Scientist: How does a small protein grip a surface where greasy side chains and an exposed strand lie among charged groups that are comfortable in water? That is the problem on this bacterial nuclear transport factor 2 family protein.
The target sequence is: MKTLEDRLRVLEDLEEIRKLKARYAAACDNNYDADAIAALFTDDAVWDGGTLGIAEGRAAIRKFFARASEFFPFAMHNVMNPIIEIDGDQATAVWNLLQPATMAKGNQAVWLAATYHDEYARTGDGWRFVRLIVRTHFLTPYDEGWARQPFV
The starting minibinder, 64 residues long, is: MLSIEERFVRSAEKLGIDPDIARAEFEKLREEYGYEDDDFEQIIRNAENGRLFGAFARLRFFYN

Folding the sequences together gives this model.
């Protein structure tokens, strides 16, 4: 039986998860502020960047992001079109990502497109990432485009 | 049984990274960035699974 209180909690949870993802994007776009990013994850969370590797645990996530701006001195994480599914104190989401960025190697302007597959948990301190998976579709030089050169 | 440092250097060599550069990076990460054994284990484990992660990605990016 769904009470009005239950229905409101679901809407509040949706909003909090949207804000959590936006804070992740903003922290990444703030020169990959590693402390801000790591705080969004649970202690045993996993960040899975595919070919960029997998960081297991908050400490490893922090250390990975502490030097990310050496690779990407500029990035703008435009996250959009979430499909969020809430099940009590757990949730999942799929997000699209379209990201202009600069790669330090060669000072290259690139377009990155990816899909996020996120898992979240409600903790005593609010919603946190438990798992964040980036499935990259392309990382193309800005002047080539994904049809001709899907990857650099 | 190899030390974590030797395992790190050996893993780097398999990726074509100069062992002296890898050893210097290991020492720098431990002393300057506070890396612990688990941090190196994750870098090694990622490399064993075909992923360039952390220090190995950085070394390949800047020294290759």
């Amino acid at each position: 039986m769904k009470t009005l209180e239950d229905r409101l909690r679901v809407l509040e949870d949706l909003e909090e998860i949207r804000k959590l993802k936006a804070r992740y994007a903003a922290a990444c776009d703030n020169n990959y502020d590693a402390d801000a990013i790591a705080a969004l994850f649970t202690d045993d969370a996993v960040w899975d960047g595919g070919t960029l590797g997998i960081a297991e645990g908050r400490a490893a996530i922090r250390k990975f992001f502490a030097r990310a701006s050496e690779f990407f001195p500029f990035a703008m994480h435009n996250v959009m079109n979430p499909i969020i599914e809430i099940d009590g104190d757990q949730a999942t989401a799929v997000w699209n990502l379209l990201q202009p960025a600069t790669m330090a190697k060669g000072n290259q302007a690139v377009w990155l497109a990816a899909t996020y597959h996120d898992e979240y948990a409600r903790t005593g301190d609010g919603w946190r990432f438990v798992r964040l998976i980036v499935r990259t579709h392309f990382l193309t030089p800005y002047d080539e485009g994904w049809a001709r050169q899907p990857f650099v | 049984m190899l030390s974590i440092e030797e395992r790190f250097v050996r893993s780097a060599e398999k990726l074509g990274i100069d062992p002296d550069i890898a050893r210097a990076e290991f020492e720098k990460l431990r002393e300057e960035y506070g890396y612990e054994d688990d941090d190196f284990e994750q870098i090694i484990r990622n490399a064993e699974n075909g992923r360039l992660f952390g220090a190995f990605a950085r070394l390949r990016f800047f020294y290759n």

Colleague: All the structures and changes in binding here are predicted, not measured. Each design is made from the incumbent, the best so far, and compared with it.

Scientist: What does Phe62 to Tyr do, in the binder's fourth helix?

Colleague: It is predicted to weaken binding greatly. Phe62 only grazes the target's Glu70, yet with the added hydroxyl the binder has no reliable placement. So faint a contact doesn't explain the loss.

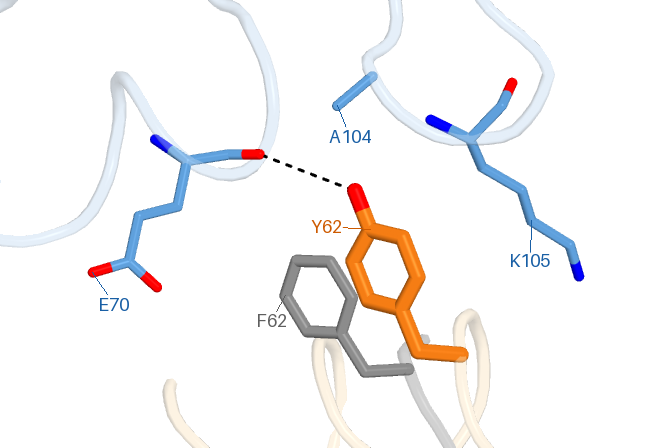
Binder Phe62 to Tyr near Glu70, Ala104 and Lys105, with the old side chain gray, the new one orange and target residues blue. Only one of the repeated predictions is pictured each time, with dashes for its possible hydrogen bonds; the text follows the consensus of the predictions, so the two can differ.

Scientist: And Phe53 to Val, in the loop before that helix?

Colleague: It comes out far behind in the prediction. The ring rests on the target's Gly53, Ile54, Ala55 and Phe64, whereas valine yields no trustworthy complex. Either its shorter reach or its branching near the backbone could be responsible.

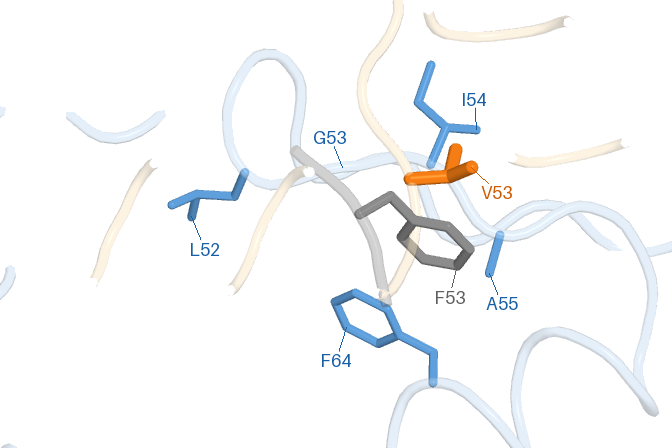
Binder Phe53 to Val, with target Gly53, Ile54, Ala55 and Phe64.

Scientist: What about Arg51 to Met, in the same loop?

Colleague: Predicted affinity decreases sharply. Arg51 lies against the target's Gly53 and Ile54. Methionine keeps a long, flexible chain, but the docking becomes uncertain, suggesting that the charged tip matters too.

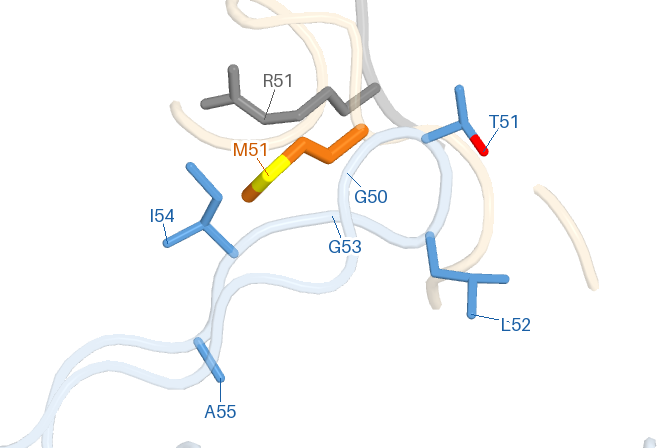
Binder Arg51 to Met, laid onto the earlier pose, beside target Gly53, Ile54 and their neighbors.

Scientist: How does Phe53 to Asp fare?

Colleague: It ranks higher and becomes the incumbent. Aspartate gives up the ring's packing, just brushing the target's Gly53 and Ile54, and the binder shifts. Its Lys28 gains a salt bridge and Tyr33 a hydrogen bond, both to target Glu70, while Leu29 settles against target Arg67. Binder Gly34 and Asn46 lose hydrogen bonds, and Gln42 loses its packing. The benefit may lie in the new pose, or in aspartate's ability to cap the start of a helix.

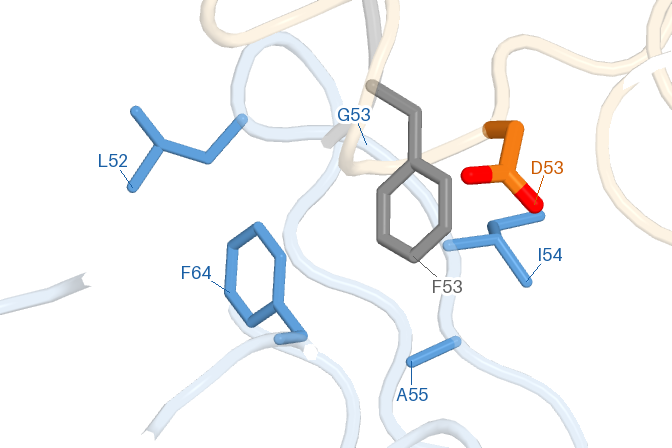
Binder Phe53 to Asp, with target Gly53, Ile54, Ala55 and Phe64.

Scientist: In the binder's second helix, what comes of Tyr33 to Leu?

Colleague: That is predicted to be very harmful. Leucine still meets the target's Arg67, but the hydrogen bond to Glu70 goes, as does binder Leu29's contact with Arg67. The missing hydroxyl or the missing ring could be the cause.

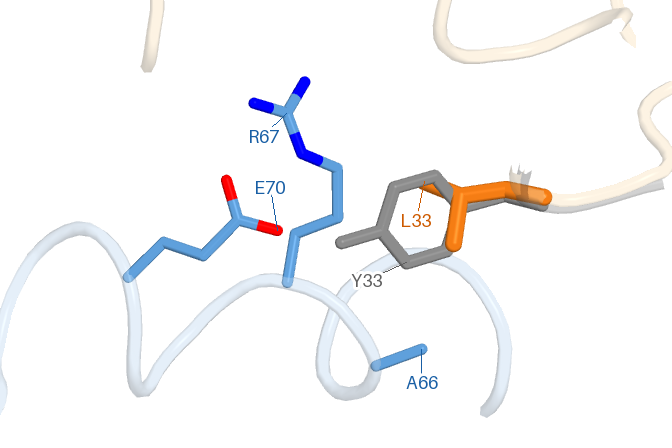
Binder Tyr33 to Leu, with target Ala66, Arg67 and Glu70.

Scientist: And Tyr33 to Phe?

Colleague: It is predicted to be harmless, about level with the incumbent, so Tyr33 stays. Phenylalanine also loses the bond to target Glu70 and keeps the packing on Arg67. I infer that the ring matters more than the hydroxyl, since a flat aromatic face suits an arginine.

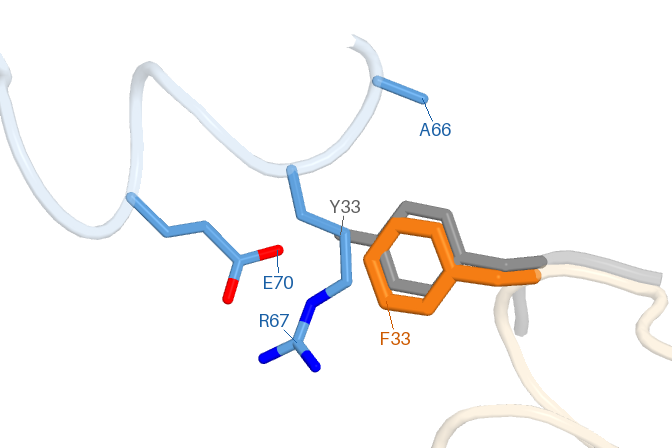
Binder Tyr33 to Phe, with target Ala66, Arg67 and Glu70.

Scientist: Take Lys28 to Arg, Asn46 to Lys, Leu52 to Glu and Phe61 to Lys together.

Colleague: The design ranks far lower, with no dependable binding arrangement. In the incumbent, Lys28 pairs with target Glu70, Asn46 skims Glu56, Leu52 bonds backbone to backbone with Ile54, and Phe61 nestles against Met103, Leu139 and Val152. A charge in that greasy patch could be costly, but no mutation can be singled out.

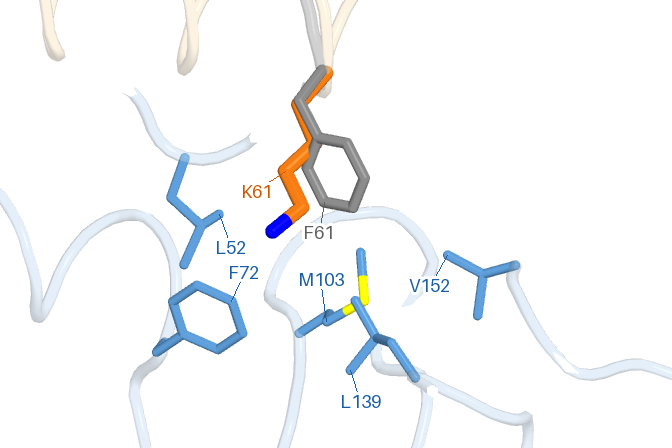
Binder Phe61 to Lys, laid onto the earlier pose, with target Leu52, Phe72, Met103, Leu139 and Val152.

Scientist: What happens with Glu25 to Asn, in the second helix?

Colleague: Predicted affinity decreases steeply. Glu25 forms a salt bridge with the target's Arg67. Asparagine is shorter and neutral, and the binder finds no convincing position, so that charge pair may help anchor it.

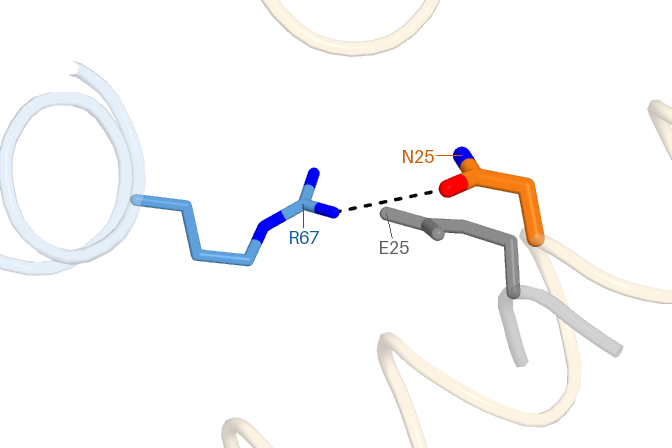
Binder Glu25 to Asn, with target Arg67.

Scientist: And Arg58 to Tyr, in the fourth helix?

Colleague: It is predicted to strengthen binding, and it joins the incumbent. Like the arginine, tyrosine hydrogen-bonds to the backbone of target Phe64 and lies against Phe64, Arg67 and Phe71, but it also reaches Ala68. Binder Arg51 and Leu52 gain packing on target Ile54 and Thr51 respectively, while Phe61 leaves Val152. A neutral ring probably suits this aromatic patch better than a positive charge beside Arg67.

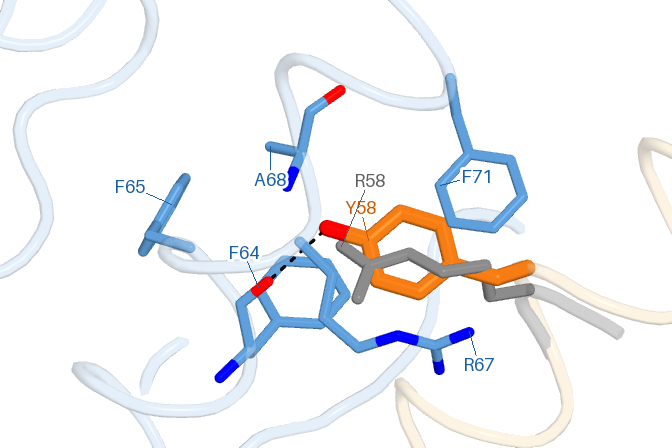
Binder Arg58 to Tyr, with target Phe64, Arg67, Ala68 and Phe71.

Scientist: What about Gly54 to Ala, at the start of that helix?

Colleague: It comes out well behind in the prediction. The backbone hydrogen bond to target Ile54 survives, and alanine adds contacts with Gly53, Ile54, Ala55 and Phe64. Binder Tyr33 also reaches target Ala66, but Arg51 and Leu52 lose their new packing. The methyl may wedge apart chains that need to lie close.

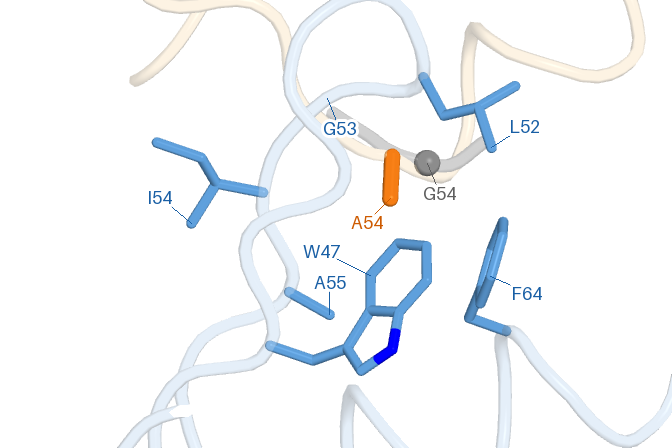
Binder Gly54 to Ala, with target Gly53, Ile54, Ala55 and Phe64.

Scientist: How about combining Gln42 to Glu, Arg51 to Glu, Leu52 to Phe and Asn64 to Leu?

Colleague: Together they are predicted to weaken binding severely. Gln42's hydrogen bond to the backbone of target Glu56 disappears, and Arg51's salt bridge with Glu56 becomes a meeting of like charges. Phe52 keeps its backbone bond but leaves target Thr51, and Leu64 finds no lasting partner. Binder Gly54 also loses its bond to Ile54. Repulsion is a plausible contributor, though the mutations aren't separated.

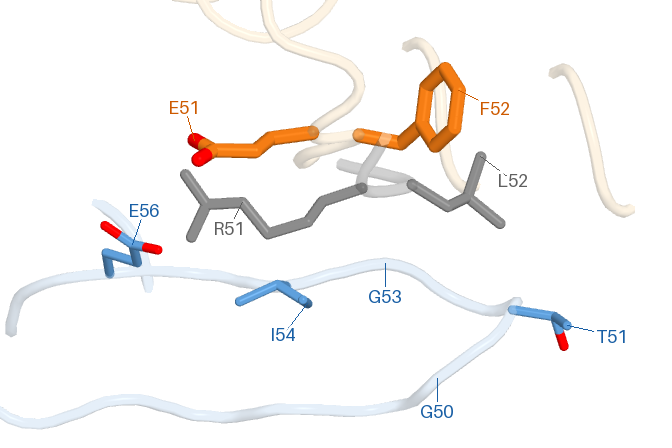
Binder Leu52 to Phe and Arg51 to Glu, with target Thr51, Ile54 and Glu56.

Scientist: And Asn46 to Gln, in the third helix?

Colleague: It ranks lower. Asparagine hardly reaches the target's Ile54 and Glu56, while the longer glutamine hydrogen-bonds to Glu56. The contacts don't explain the decline, though an exposed hydrogen bond often earns little because it competes with water.

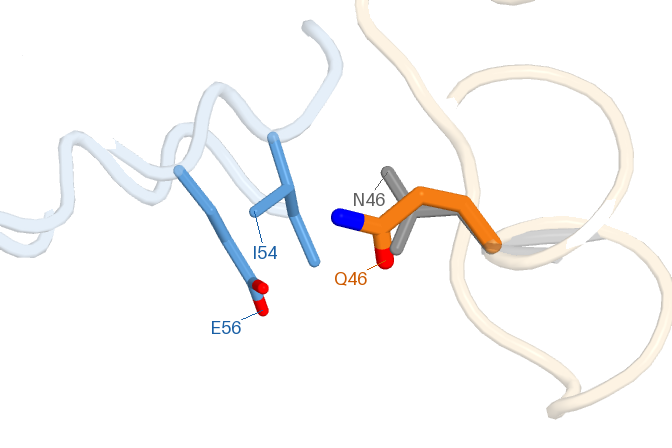
Binder Asn46 to Gln, with target Ile54 and Glu56.

Scientist: Suppose Asn46 to Gln comes with Tyr35 to Phe, Gln42 to Leu and Leu52 to Thr.

Colleague: That set is predicted to be very harmful, and no clear pose emerges. It alters Tyr35, which leans on target Lys63, Gln42, which bonds to Glu56's backbone, and Leu52, which sits on Thr51. Gln46 alone does less damage, so the others probably contribute.

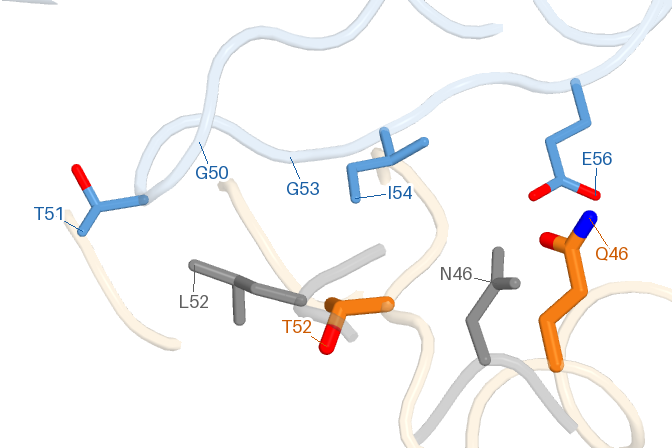
Binder Leu52 to Thr and Asn46 to Gln, with target Thr51, Ile54 and Glu56.

Scientist: What does Tyr58 to Trp do?

Colleague: Predicted affinity is essentially unchanged, and the incumbent keeps tyrosine. Tryptophan preserves the bond to target Phe64's backbone and the same packing, extending it to Phe72. The patch seems to accept either ring without rewarding extra bulk.

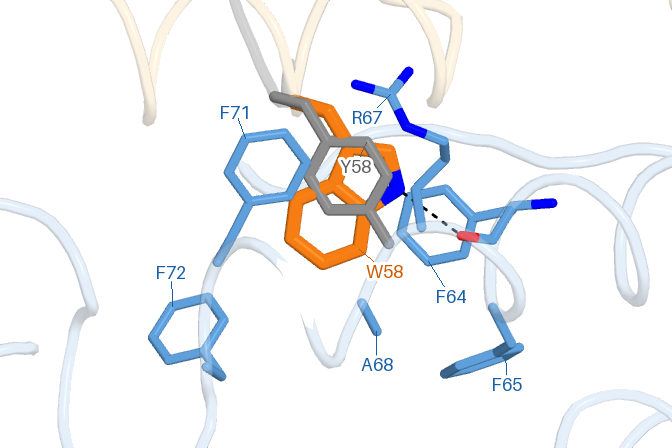
Binder Tyr58 to Trp, with target Phe64, Arg67, Ala68, Phe71 and Phe72.

Scientist: And Glu25 to Leu, Leu29 to Met, Tyr33 to Ile and Ala55 to Leu, all at once?

Colleague: The design falls far behind in the prediction, without a credible docking. All the original residues meet the target's Arg67, Ala55 only faintly. Removing both the acid and the ring echoes earlier losses, although the blame can't be divided.

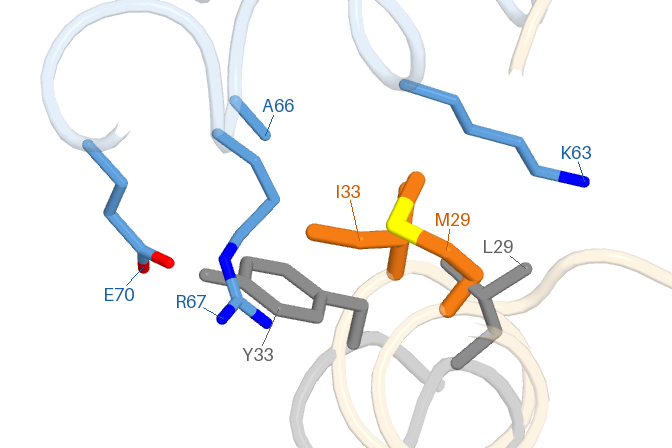
Binder Tyr33 to Ile and Leu29 to Met, with target Lys63, Ala66, Arg67 and Glu70.

Scientist: Back in the fourth helix, what about Phe61 to Met?

Colleague: Predicted affinity increases, making this the incumbent. Phenylalanine at this stage touches the target's Leu52 and Leu139. Methionine keeps Leu52 and trades Leu139 for Phe72 and Met103. A flexible, nonpolar chain may follow this uneven surface better than a rigid ring.

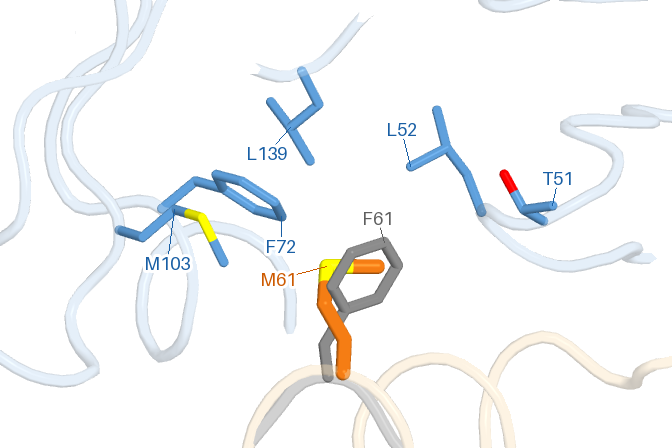
Binder Phe61 to Met, with target Leu52, Phe72, Met103 and Leu139.

Scientist: What of Leu29 to Met, Glu31 to Lys, Tyr33 to Phe and Phe62 to Tyr together?

Colleague: The combination is predicted to be helpful, and all four carry forward. Met29 loosens against target Arg67, and position 31 has no stable target contact before or after. Phe33 exchanges the Glu70 hydrogen bond for packing across Ala66, Arg67 and Glu70. Tyr62 keeps target Phe71 and Lys105, swapping Phe72 and Met103 for Ala104. Binder Tyr35 gains a hydrogen bond to Lys63's backbone, and Asn64 a backbone bond with Lys105, while Arg51 and Met61 shed some packing. No single mutation earns the credit. Tyr62 fares badly in the starting design, so its surroundings seem to matter.

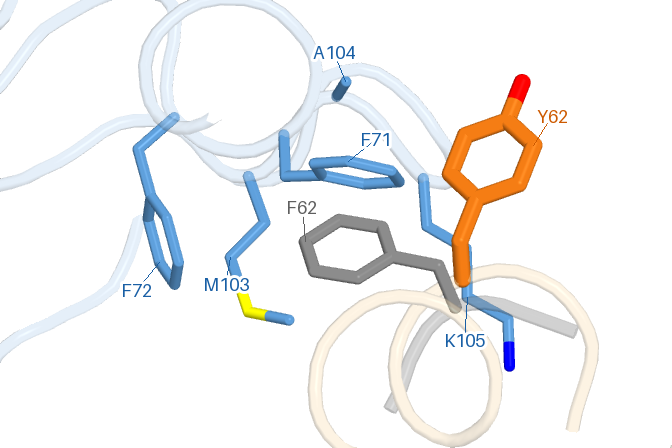
Binder Phe62 to Tyr, with target Phe71, Phe72, Met103, Ala104 and Lys105.

Scientist: How does Glu25 to Pro turn out?

Colleague: It is predicted to weaken binding substantially. The salt bridge to target Arg67 dwindles to a glancing touch, and binder Met29 and Tyr35 packing on Arg67 apparently can't compensate. Proline may also distort the helix, but every replacement here removes the negative charge.

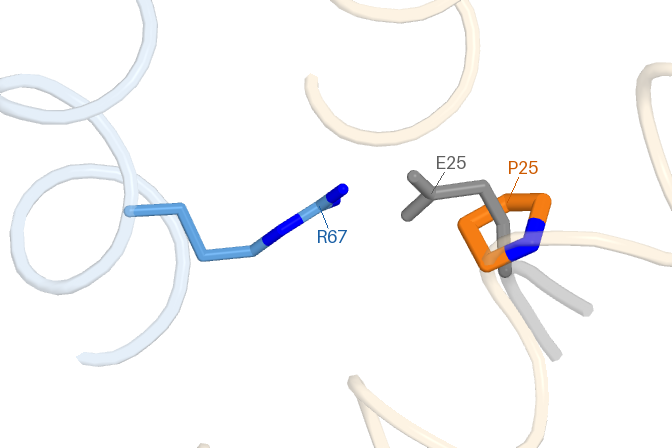
Binder Glu25 to Pro, with target Arg67.

Scientist: And Asp53 to Val, in the loop?

Colleague: It ranks much lower. Aspartate brushes the target's Gly53 and Ile54, and valine only Ile54. Binder Phe33 loses its packing on target Glu70, Gln42 its bond to Glu56, and Leu52 its contact with Thr51. Since valine fares worse than both phenylalanine and aspartate, its branching may distort the loop.

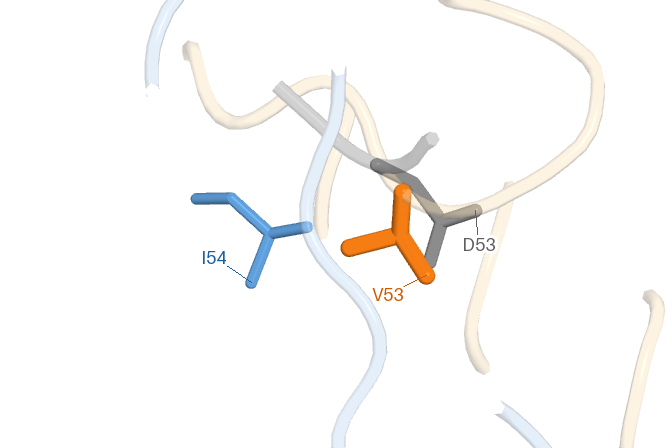
Binder Asp53 to Val, with target Ile54.

Scientist: Which design is best overall?

Colleague: The one carrying Leu29 to Met, Glu31 to Lys, Tyr33 to Phe, Phe53 to Asp, Arg58 to Tyr, Phe61 to Met and Phe62 to Tyr. It ranks far above the start, with a confidently predicted interface.
Its sequence is: MLSIEERFVRSAEKLGIDPDIARAEFEKMRKEFGYEDDDFEQIIRNAENGRLDGAFAYLRMYYN

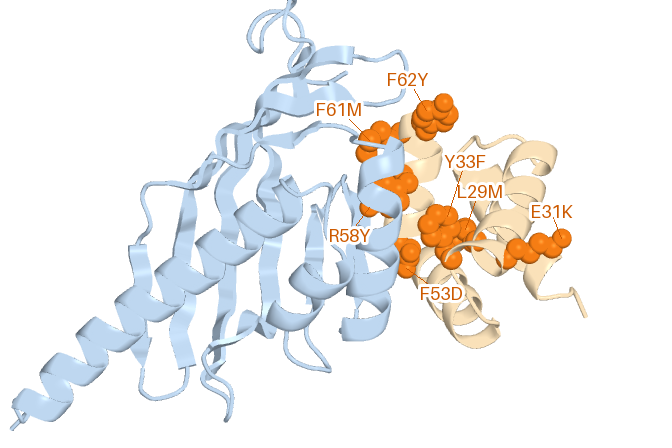
The final complex, with the target pale blue, the binder pale orange and side chains that differ from the start as orange spheres.

Scientist: So what does this target want from a binder?

Colleague: Around the target's Arg67, the predictions favor glutamate at binder position 25 and an aromatic ring at 33. They favor tyrosine or tryptophan at 58, against Phe64 and Phe71, and flexible methionine at 61, against Phe72 and Met103. Along the target's strand, they favor arginine at 51 facing Glu56, aspartate at 53, and glycine at 54, whose backbone joins Leu52's in bonding to Ile54. The best design also holds target Lys63 with Tyr35 and Asp39, and Glu70 with Lys28, though these roles aren't isolated.

The predictions argue against neutralizing 25 or 51, putting leucine at 33 or valine at 53, lengthening 46 to glutamine, or adding even a methyl at 54.